The site on this DUF2441 domain-containing protein from Rhodomicrobium poses a mixed chemical problem. Proline-rich loops and short strands present backbone groups that need hydrogen-bond partners, interspersed with small hydrophobic side chains and a few charges. A binder, here a nanobody, has to cover the nonpolar surface without leaving the polar groups unsatisfied.

Target sequence: MQRTYFHCAPLPLHIGSIIYQGNWGRLFSLYEAKPGEGLPTNAFKEVVLELSRKLYAPDAPSRLDCVFVTPTIEEAIAFRNKYQRTNLIYEVTPVGEAPPLHVGSYELALAPYPQKYFQAIFDMGRDYWTVPATANREVLIGSPVRIEHMCEVPTPPALVFT

Starting nanobody: QVQLQQSGGGLVQAGGSLRLSCAASGRGFSRYNAGWFRQAPGKEREFVGGIRAKDGSTTYADSVRGRFTISRDDAKATVYLQMNSLKPEDTAVYYCATTDSSNSLRRMNIYLIWGQGTQVTVSS

Here is the predicted structure of the unmutated complex.
Amino acid sequence: MQRTYFHCAPLPLHIGSIIYQGNWGRLFSLYEAKPGEGLPTNAFKEVVLELSRKLYAPDAPSRLDCVFVTPTIEEAIAFRNKYQRTNLIYEVTPVGEAPPLHVGSYELALAPYPQKYFQAIFDMGRDYWTVPATANREVLIGSPVRIEHMCEVPTPPALVFT
Amino acid sequence: QVQLQQSGGGLVQAGGSLRLSCAASGRGFSRYNAGWFRQAPGKEREFVGGIRAKDGSTTYADSVRGRFTISRDDAKATVYLQMNSLKPEDTAVYYCATTDSSNSLRRMNIYLIWGQGTQVTVSS
Repeated sequence: MQRTYFHCAPLPLHIGSIIYQGNWGRLFSLYEAKPGEGLPTNAFKEVVLELSRKLYAPDAPSRLDCVFVTPTIEEAIAFRNKYQRTNLIYEVTPVGEAPPLHVGSYELALAPYPQKYFQAIFDMGRDYWTVPATANREVLIGSPVRIEHMCEVPTPPALVFT
Repeated sequence: QVQLQQSGGGLVQAGGSLRLSCAASGRGFSRYNAGWFRQAPGKEREFVGGIRAKDGSTTYADSVRGRFTISRDDAKATVYLQMNSLKPEDTAVYYCATTDSSNSLRRMNIYLIWGQGTQVTVSS
């Protein structure tokens, strides 16, 4: 009996649908260089993360070729509320047996850079692949996943502005 | 699904032996690979050894090879760590963990389910 996970998605999905790995990586394939502009910050982070994977955890799934999930519904709700407030949450199972996995911290990957960012970026890349994630977990699944059902979850709390 | 309950730790003199147990509850234990890790005070958690479900193959950290043995009993849904020839350096909290991943068992980042930890203290 396979473990179930939770996936945040922006659109309604049918039960039994398959989510293939690589959606995050395909997003970056749409990026275009503009004269006079540097790389978007999120693209830069993903380059560092992928190079660090090759160095520190080469058998781990790439963030650019995986499905992102959480191990618990509570973690999915927290992630949705912070980063994807209009997304739906689905219970999913991996297709096949024993896929490559990585349990990482989505806070580590998504946190704003500190003012002195150059060394911090190297540390982020190493730590994402080598430091155990105990909170704010994301799981990279190196296989497709199947939609089992849509979860009934509370709407996000109203944002507080000060 | 799977929950892990550890037992079997304690205080022992150098050269002695202990056997740690890690009992799983819930369905599907026979599919999961298992790992043992340890964490001494002020140090990072480190790999001790692992055992695969598919073929029962084991791997060990160099510091424990030849002294520690991992086994599993799928009928009891339990993983064991037999620790022989214990040294003061083996003093730590020991954790068991399970994964359904095909990755290297040495990587802590493949494990989702962890036991509560068991103190092992080796006196000189």

Both chains are numbered sequentially, without an antibody numbering scheme. All structures and changes in binding described here are computed predictions, with no laboratory measurement behind them.

## Trial 1: D100E

Binder Asp100, in CDR3, only grazes target Arg3, Tyr5, Ala98, Pro99 and Leu101, and D100E lengthens it by a methylene. Predicted affinity is essentially unchanged. The glutamate reaches a hydrogen bond with target Tyr5, a gain perhaps offset by its extra flexibility. The starting nanobody remains the parent sequence, the best so far and the basis for the next trial.

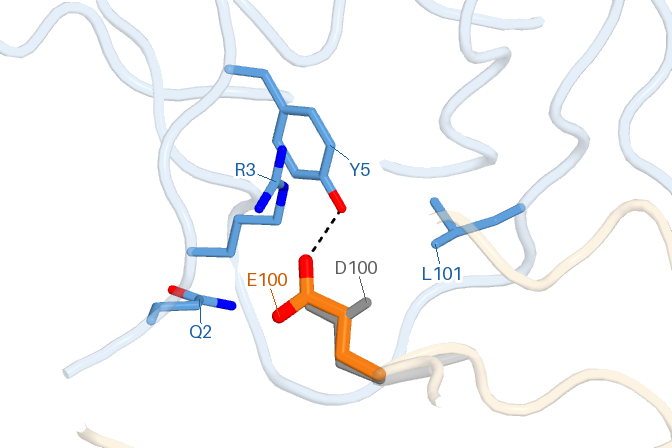
D100E is shown with the old side chain in gray, the new one in orange, and target Arg3, Tyr5 and Leu101 in blue. These views use one predicted model apiece and draw its polar contacts as dashes; the discussion ignores those that don't recur across predictions.

## Trial 2: D100S, I110D and L112V

D100S removes that carboxylate, I110D puts one where binder Ile110 brushes target Leu101 and Val103, and L112V shortens a leucine resting against target Arg3, Tyr5, Pro71 and Val103. Together they are predicted to destabilize the complex severely, and none is kept. No reliable binding mode emerges. Lost packing or either change in charge could be responsible.

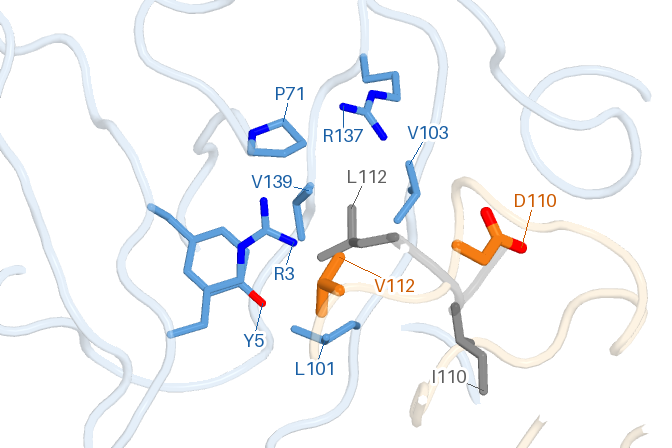
L112V and I110D appear with target Tyr5, Pro71, Leu101 and Val103.

## Trial 3: S101A, N103G and I110L

Binder Ser101 hydrogen-bonds to the backbone of target Pro99 and Leu101 and leans on Leu101, while binder Asn103 bonds to the backbone of target Asp59 and Leu101 and lies against Pro100. S101A and N103G remove these polar groups, and I110L reshapes a marginal contact. Predicted affinity is higher, and this becomes the parent sequence.

Ala101 still rests on target Leu101, whereas Gly103 and Leu110 only skim target Asp59 and Leu101, respectively. The contacts do not explain the gain. The loop may settle more easily, but no single substitution can take the credit.

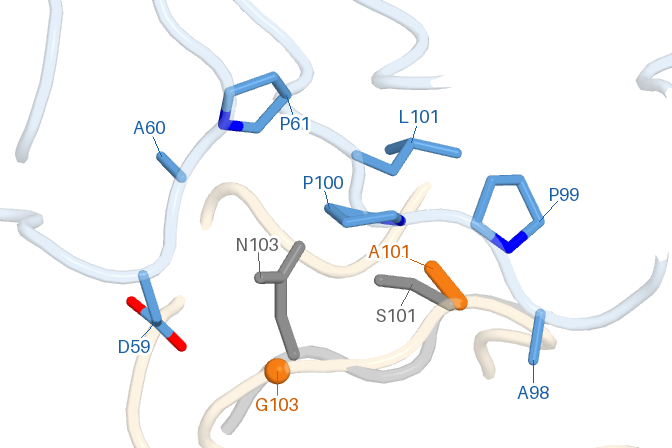
S101A and N103G are seen beside target Asp59, Pro99, Pro100 and Leu101.

## Trial 4: R107H

Binder Arg107 forms a salt bridge with target Asp59, hydrogen-bonds to target His102 and the Leu101 backbone, and lies against Ala57 and Ala60. With R107H, predicted affinity is far lower, so arginine stays. The variant cannot be placed with confidence. Histidine, shorter and mostly neutral, probably cannot span these partners or complement the aspartate.

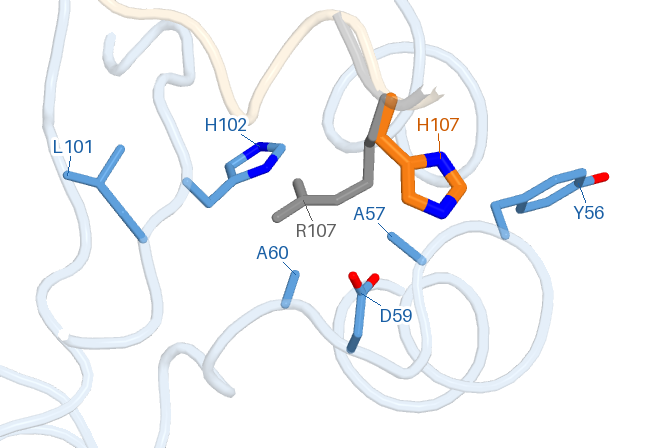
R107H is laid onto the earlier design's pose near target Asp59, Leu101 and His102.

## Trial 5: M108Q

M108Q puts a polar side chain of similar length where binder Met108 touches target Pro132. Predicted affinity holds about level, and the parent sequence is retained. Glutamine makes the same contact, suggesting that it does not depend on methionine's hydrophobicity.

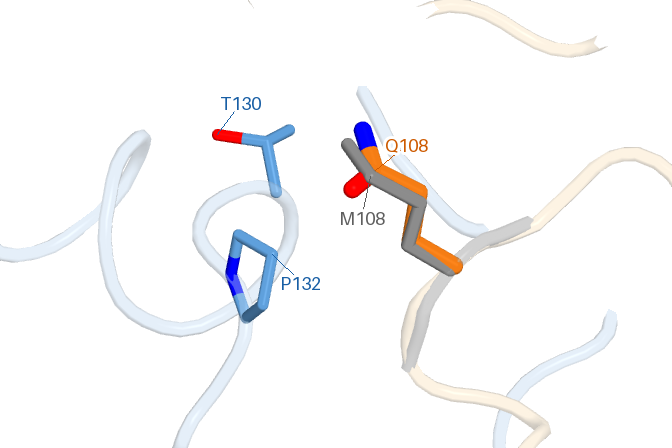
M108Q is shown next to target Thr130 and Pro132.

## Trial 6: A101I

Binder Ala101 sits against target Leu101, and A101I adds branched bulk there. The substitution is predicted to destabilize the complex and is dropped. Isoleucine reaches target Arg3 and Tyr5 as well as Leu101, but the nanobody shifts. Although binder Asp100 gains a salt bridge to target Arg3, binder Arg31 and Ser102 lose hydrogen bonds to the target backbone. The larger side chain apparently makes room for itself at their expense.

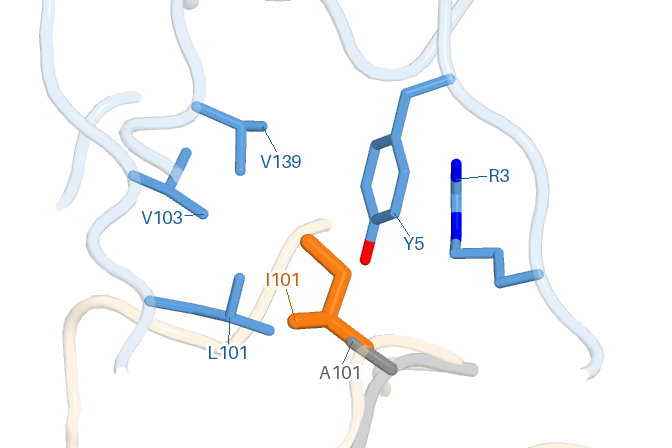
A101I appears with target Arg3, Tyr5 and Leu101, with the old binder laid onto the new pose.

## Trial 7: R31Y

In the parent sequence, Arg31 of CDR1 hydrogen-bonds to the backbone of target Met1. R31Y gives lower predicted affinity and is not carried forward. The tyrosine lies against Met1 without that bond, and ring packing seems a poor exchange for a flexible, charged donor.

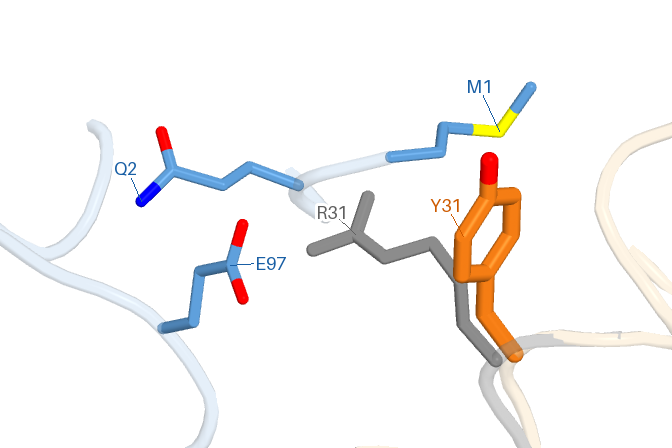
R31Y is drawn alongside target Met1, Gln2 and Glu97.

## Trial 8: S102G

S102G removes a binder side chain that touches target Ala98 and hydrogen-bonds to its backbone, at a residue whose main chain pairs with target Pro99. Predicted affinity is lower, so serine stays. Glycine makes main-chain hydrogen bonds with Ala98 and Pro99, but these probably cannot make up for the missing hydroxyl and packing.

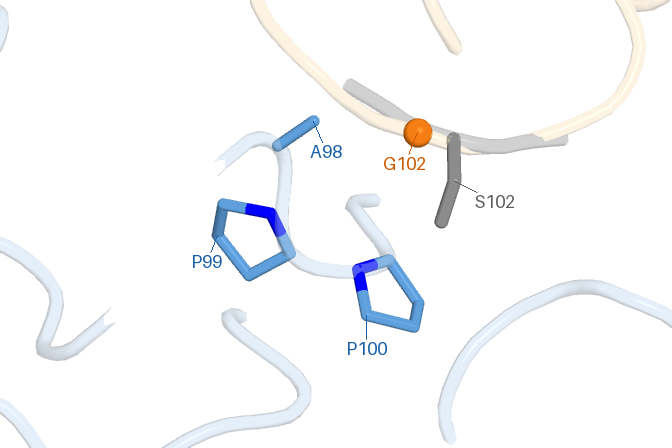
S102G is shown against target Ala98, Pro99 and Pro100.

## Trial 9: S104Y

Binder Ser104 hydrogen-bonds to target Asp59 through its main chain, and S104Y gives it an aromatic ring. This is predicted to stabilize the complex, and Tyr104 joins the parent sequence. The hydrogen bond survives, and both Tyr104 and binder Arg107 now pack against Asp59. The likely benefit is added contact around an existing salt bridge.

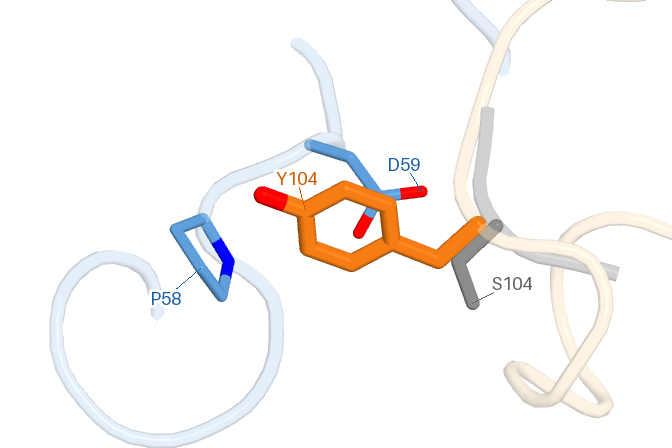
S104Y appears beside target Pro58 and Asp59.

## Trial 10: Y111E

Y111E places a carboxylate where binder Tyr111 makes only glancing contact with target Val103. Predicted affinity is much lower, and the parent sequence stands. There is no dependable pose, and so slight a contact does not explain the loss. The ring may support the CDR3 conformation, or a charge may be poorly tolerated near nonpolar surface.

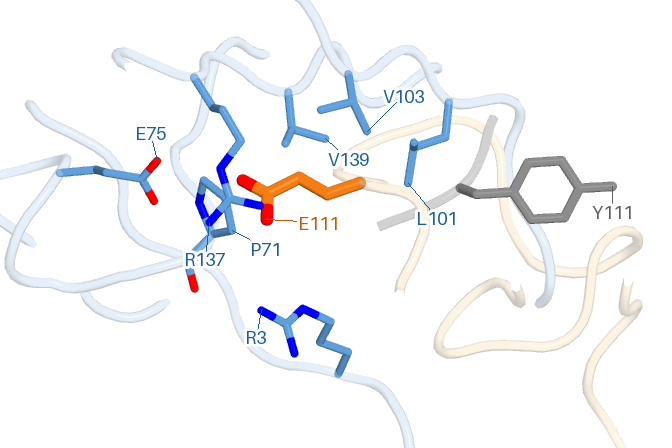
Y111E is laid onto the earlier design's pose with target Pro71, Glu75, Val103 and Arg137.

## Trial 11: R31S, N109F and L112I

R31S shortens the binder residue bonded to target Met1. N109F replaces an asparagine that rests on target His102 and hydrogen-bonds to the backbone of Val103 and Val131, while L112I moves the branch point of the leucine facing target Tyr5, Pro71 and Val103. The combination is predicted to destabilize the complex greatly and is discarded. No convincing arrangement is found. Losing the asparagine amide is a plausible cause, though the other substitutions may contribute.

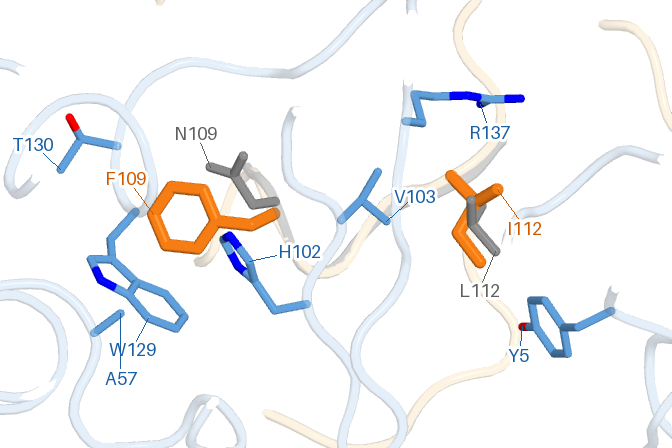
N109F and L112I are seen with target Tyr5, His102, Val103 and Arg137.

## Trial 12: R107Y

R107Y puts a phenol in place of the binder arginine that links target Asp59, Leu101 and His102. Predicted affinity is far lower, and arginine is retained. Tyrosine preserves the contacts with target Ala57, Ala60 and His102, but loses the salt bridge and the Leu101 backbone bond. Binder Tyr104 also loses its bond to Asp59, although Leu112 gains one to target Arg137. Together with the histidine result, this points to a need for arginine's charge and reach.

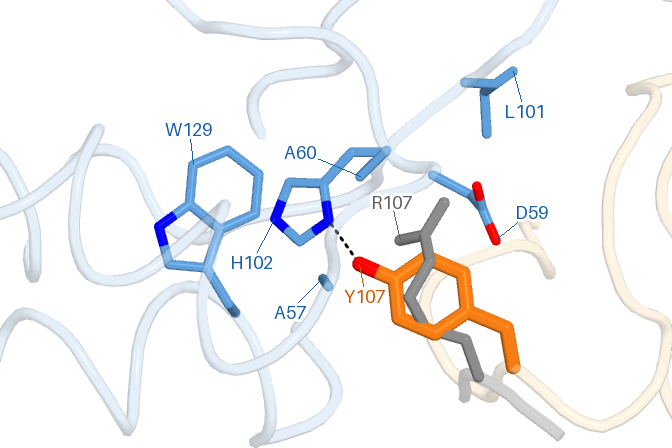
R107Y is shown among target Ala57, Asp59, Ala60 and His102.

## Trial 13: G103F

Binder Gly103 scarcely meets target Asp59, and G103F installs a large ring there. The substitution is predicted to be strongly destabilizing and is set aside. The nanobody has no well-defined placement. Phenylalanine may crowd the loop against the target, in a space that accommodates glycine or the original asparagine.

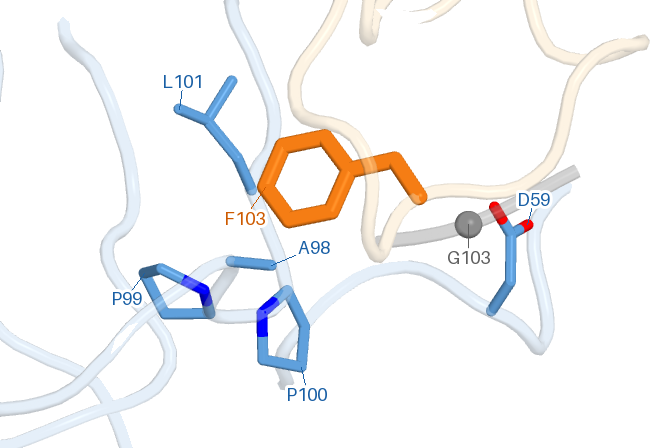
G103F is laid onto the earlier design's pose near target Asp59, Pro99, Pro100 and Leu101.

## Trial 14: D100I

Binder Asp100 now lightly touches target Arg3 and Ala98, and D100I makes it hydrophobic. The result is a much lower predicted affinity, so aspartate stays. Isoleucine just brushes Ala98, a contact change too small to explain the drop. Since glutamate is tolerated, a negative charge near Arg3 may matter, or branching may distort the loop.

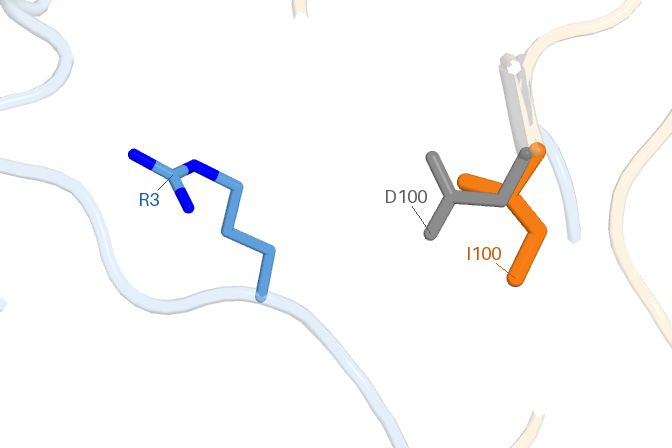
D100I is drawn with target Arg3.

## Trial 15: A101G

A101G removes the binder methyl group that rests on target Leu101. Predicted affinity is higher, and the substitution is kept. Glycine itself only skims target Ala98, Pro99 and Leu101, but binder Asp100 now packs against target Arg3 and hydrogen-bonds to Tyr5. Binder Ser102 trades a main-chain bond with target Ala98 for a side-chain bond to the Pro99 backbone. A smaller residue probably lets its neighbours seat better, consistent with the shift seen with isoleucine.

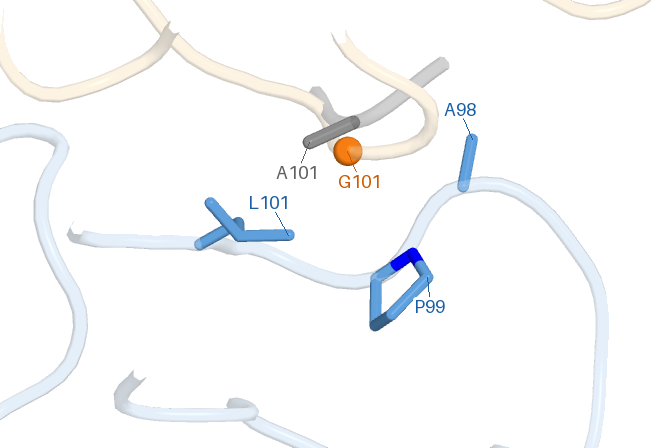
A101G appears beside target Ala98, Pro99 and Leu101.

## What this target wants

The best design carries S101G, N103G, S104Y and I110L relative to the start. Its predicted affinity is far higher, and its interface is modelled with confidence.

Final nanobody: QVQLQQSGGGLVQAGGSLRLSCAASGRGFSRYNAGWFRQAPGKEREFVGGIRAKDGSTTYADSVRGRFTISRDDAKATVYLQMNSLKPEDTAVYYCATTDGSGYLRRMNLYLIWGQGTQVTVSS

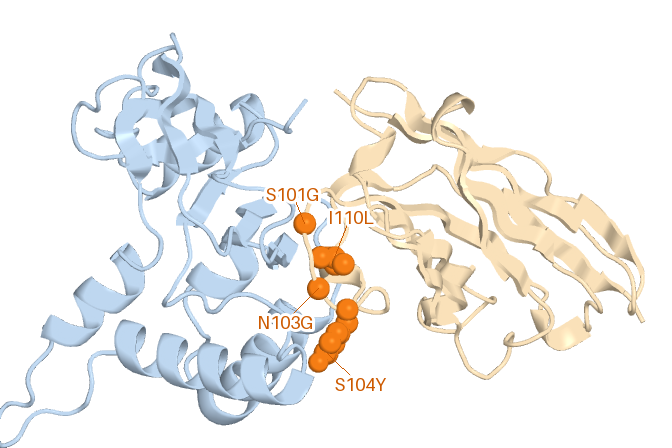
The final complex shows the target in pale blue and the binder in pale orange, with side chains that differ from the start as orange spheres.

The predictions favor a CDR3 that hydrogen-bonds along the target backbone from Ala98 to Val103. On the binder, they favor arginine at 107 to pair with target Asp59, tyrosine at 104 to pack against it, a serine hydroxyl at 102 and an acid at 100. In CDR1, arginine is preferred to tyrosine at 31, where it ends in a salt bridge with target Glu97.

Binder Asn109 supplies further bonds to the target backbone, and Leu112 covers target Tyr5, Pro71, Leu101 and Val103. Both look worth keeping, although neither is tested alone. Binder position 108 accepts methionine or glutamine.

The predictions disfavor bulk at binder positions 101 and 103, where glycine serves well, along with loss of charge at 100 or 107 and an acid in place of Tyr111. Even a residue that hardly touches the target may not be free to change.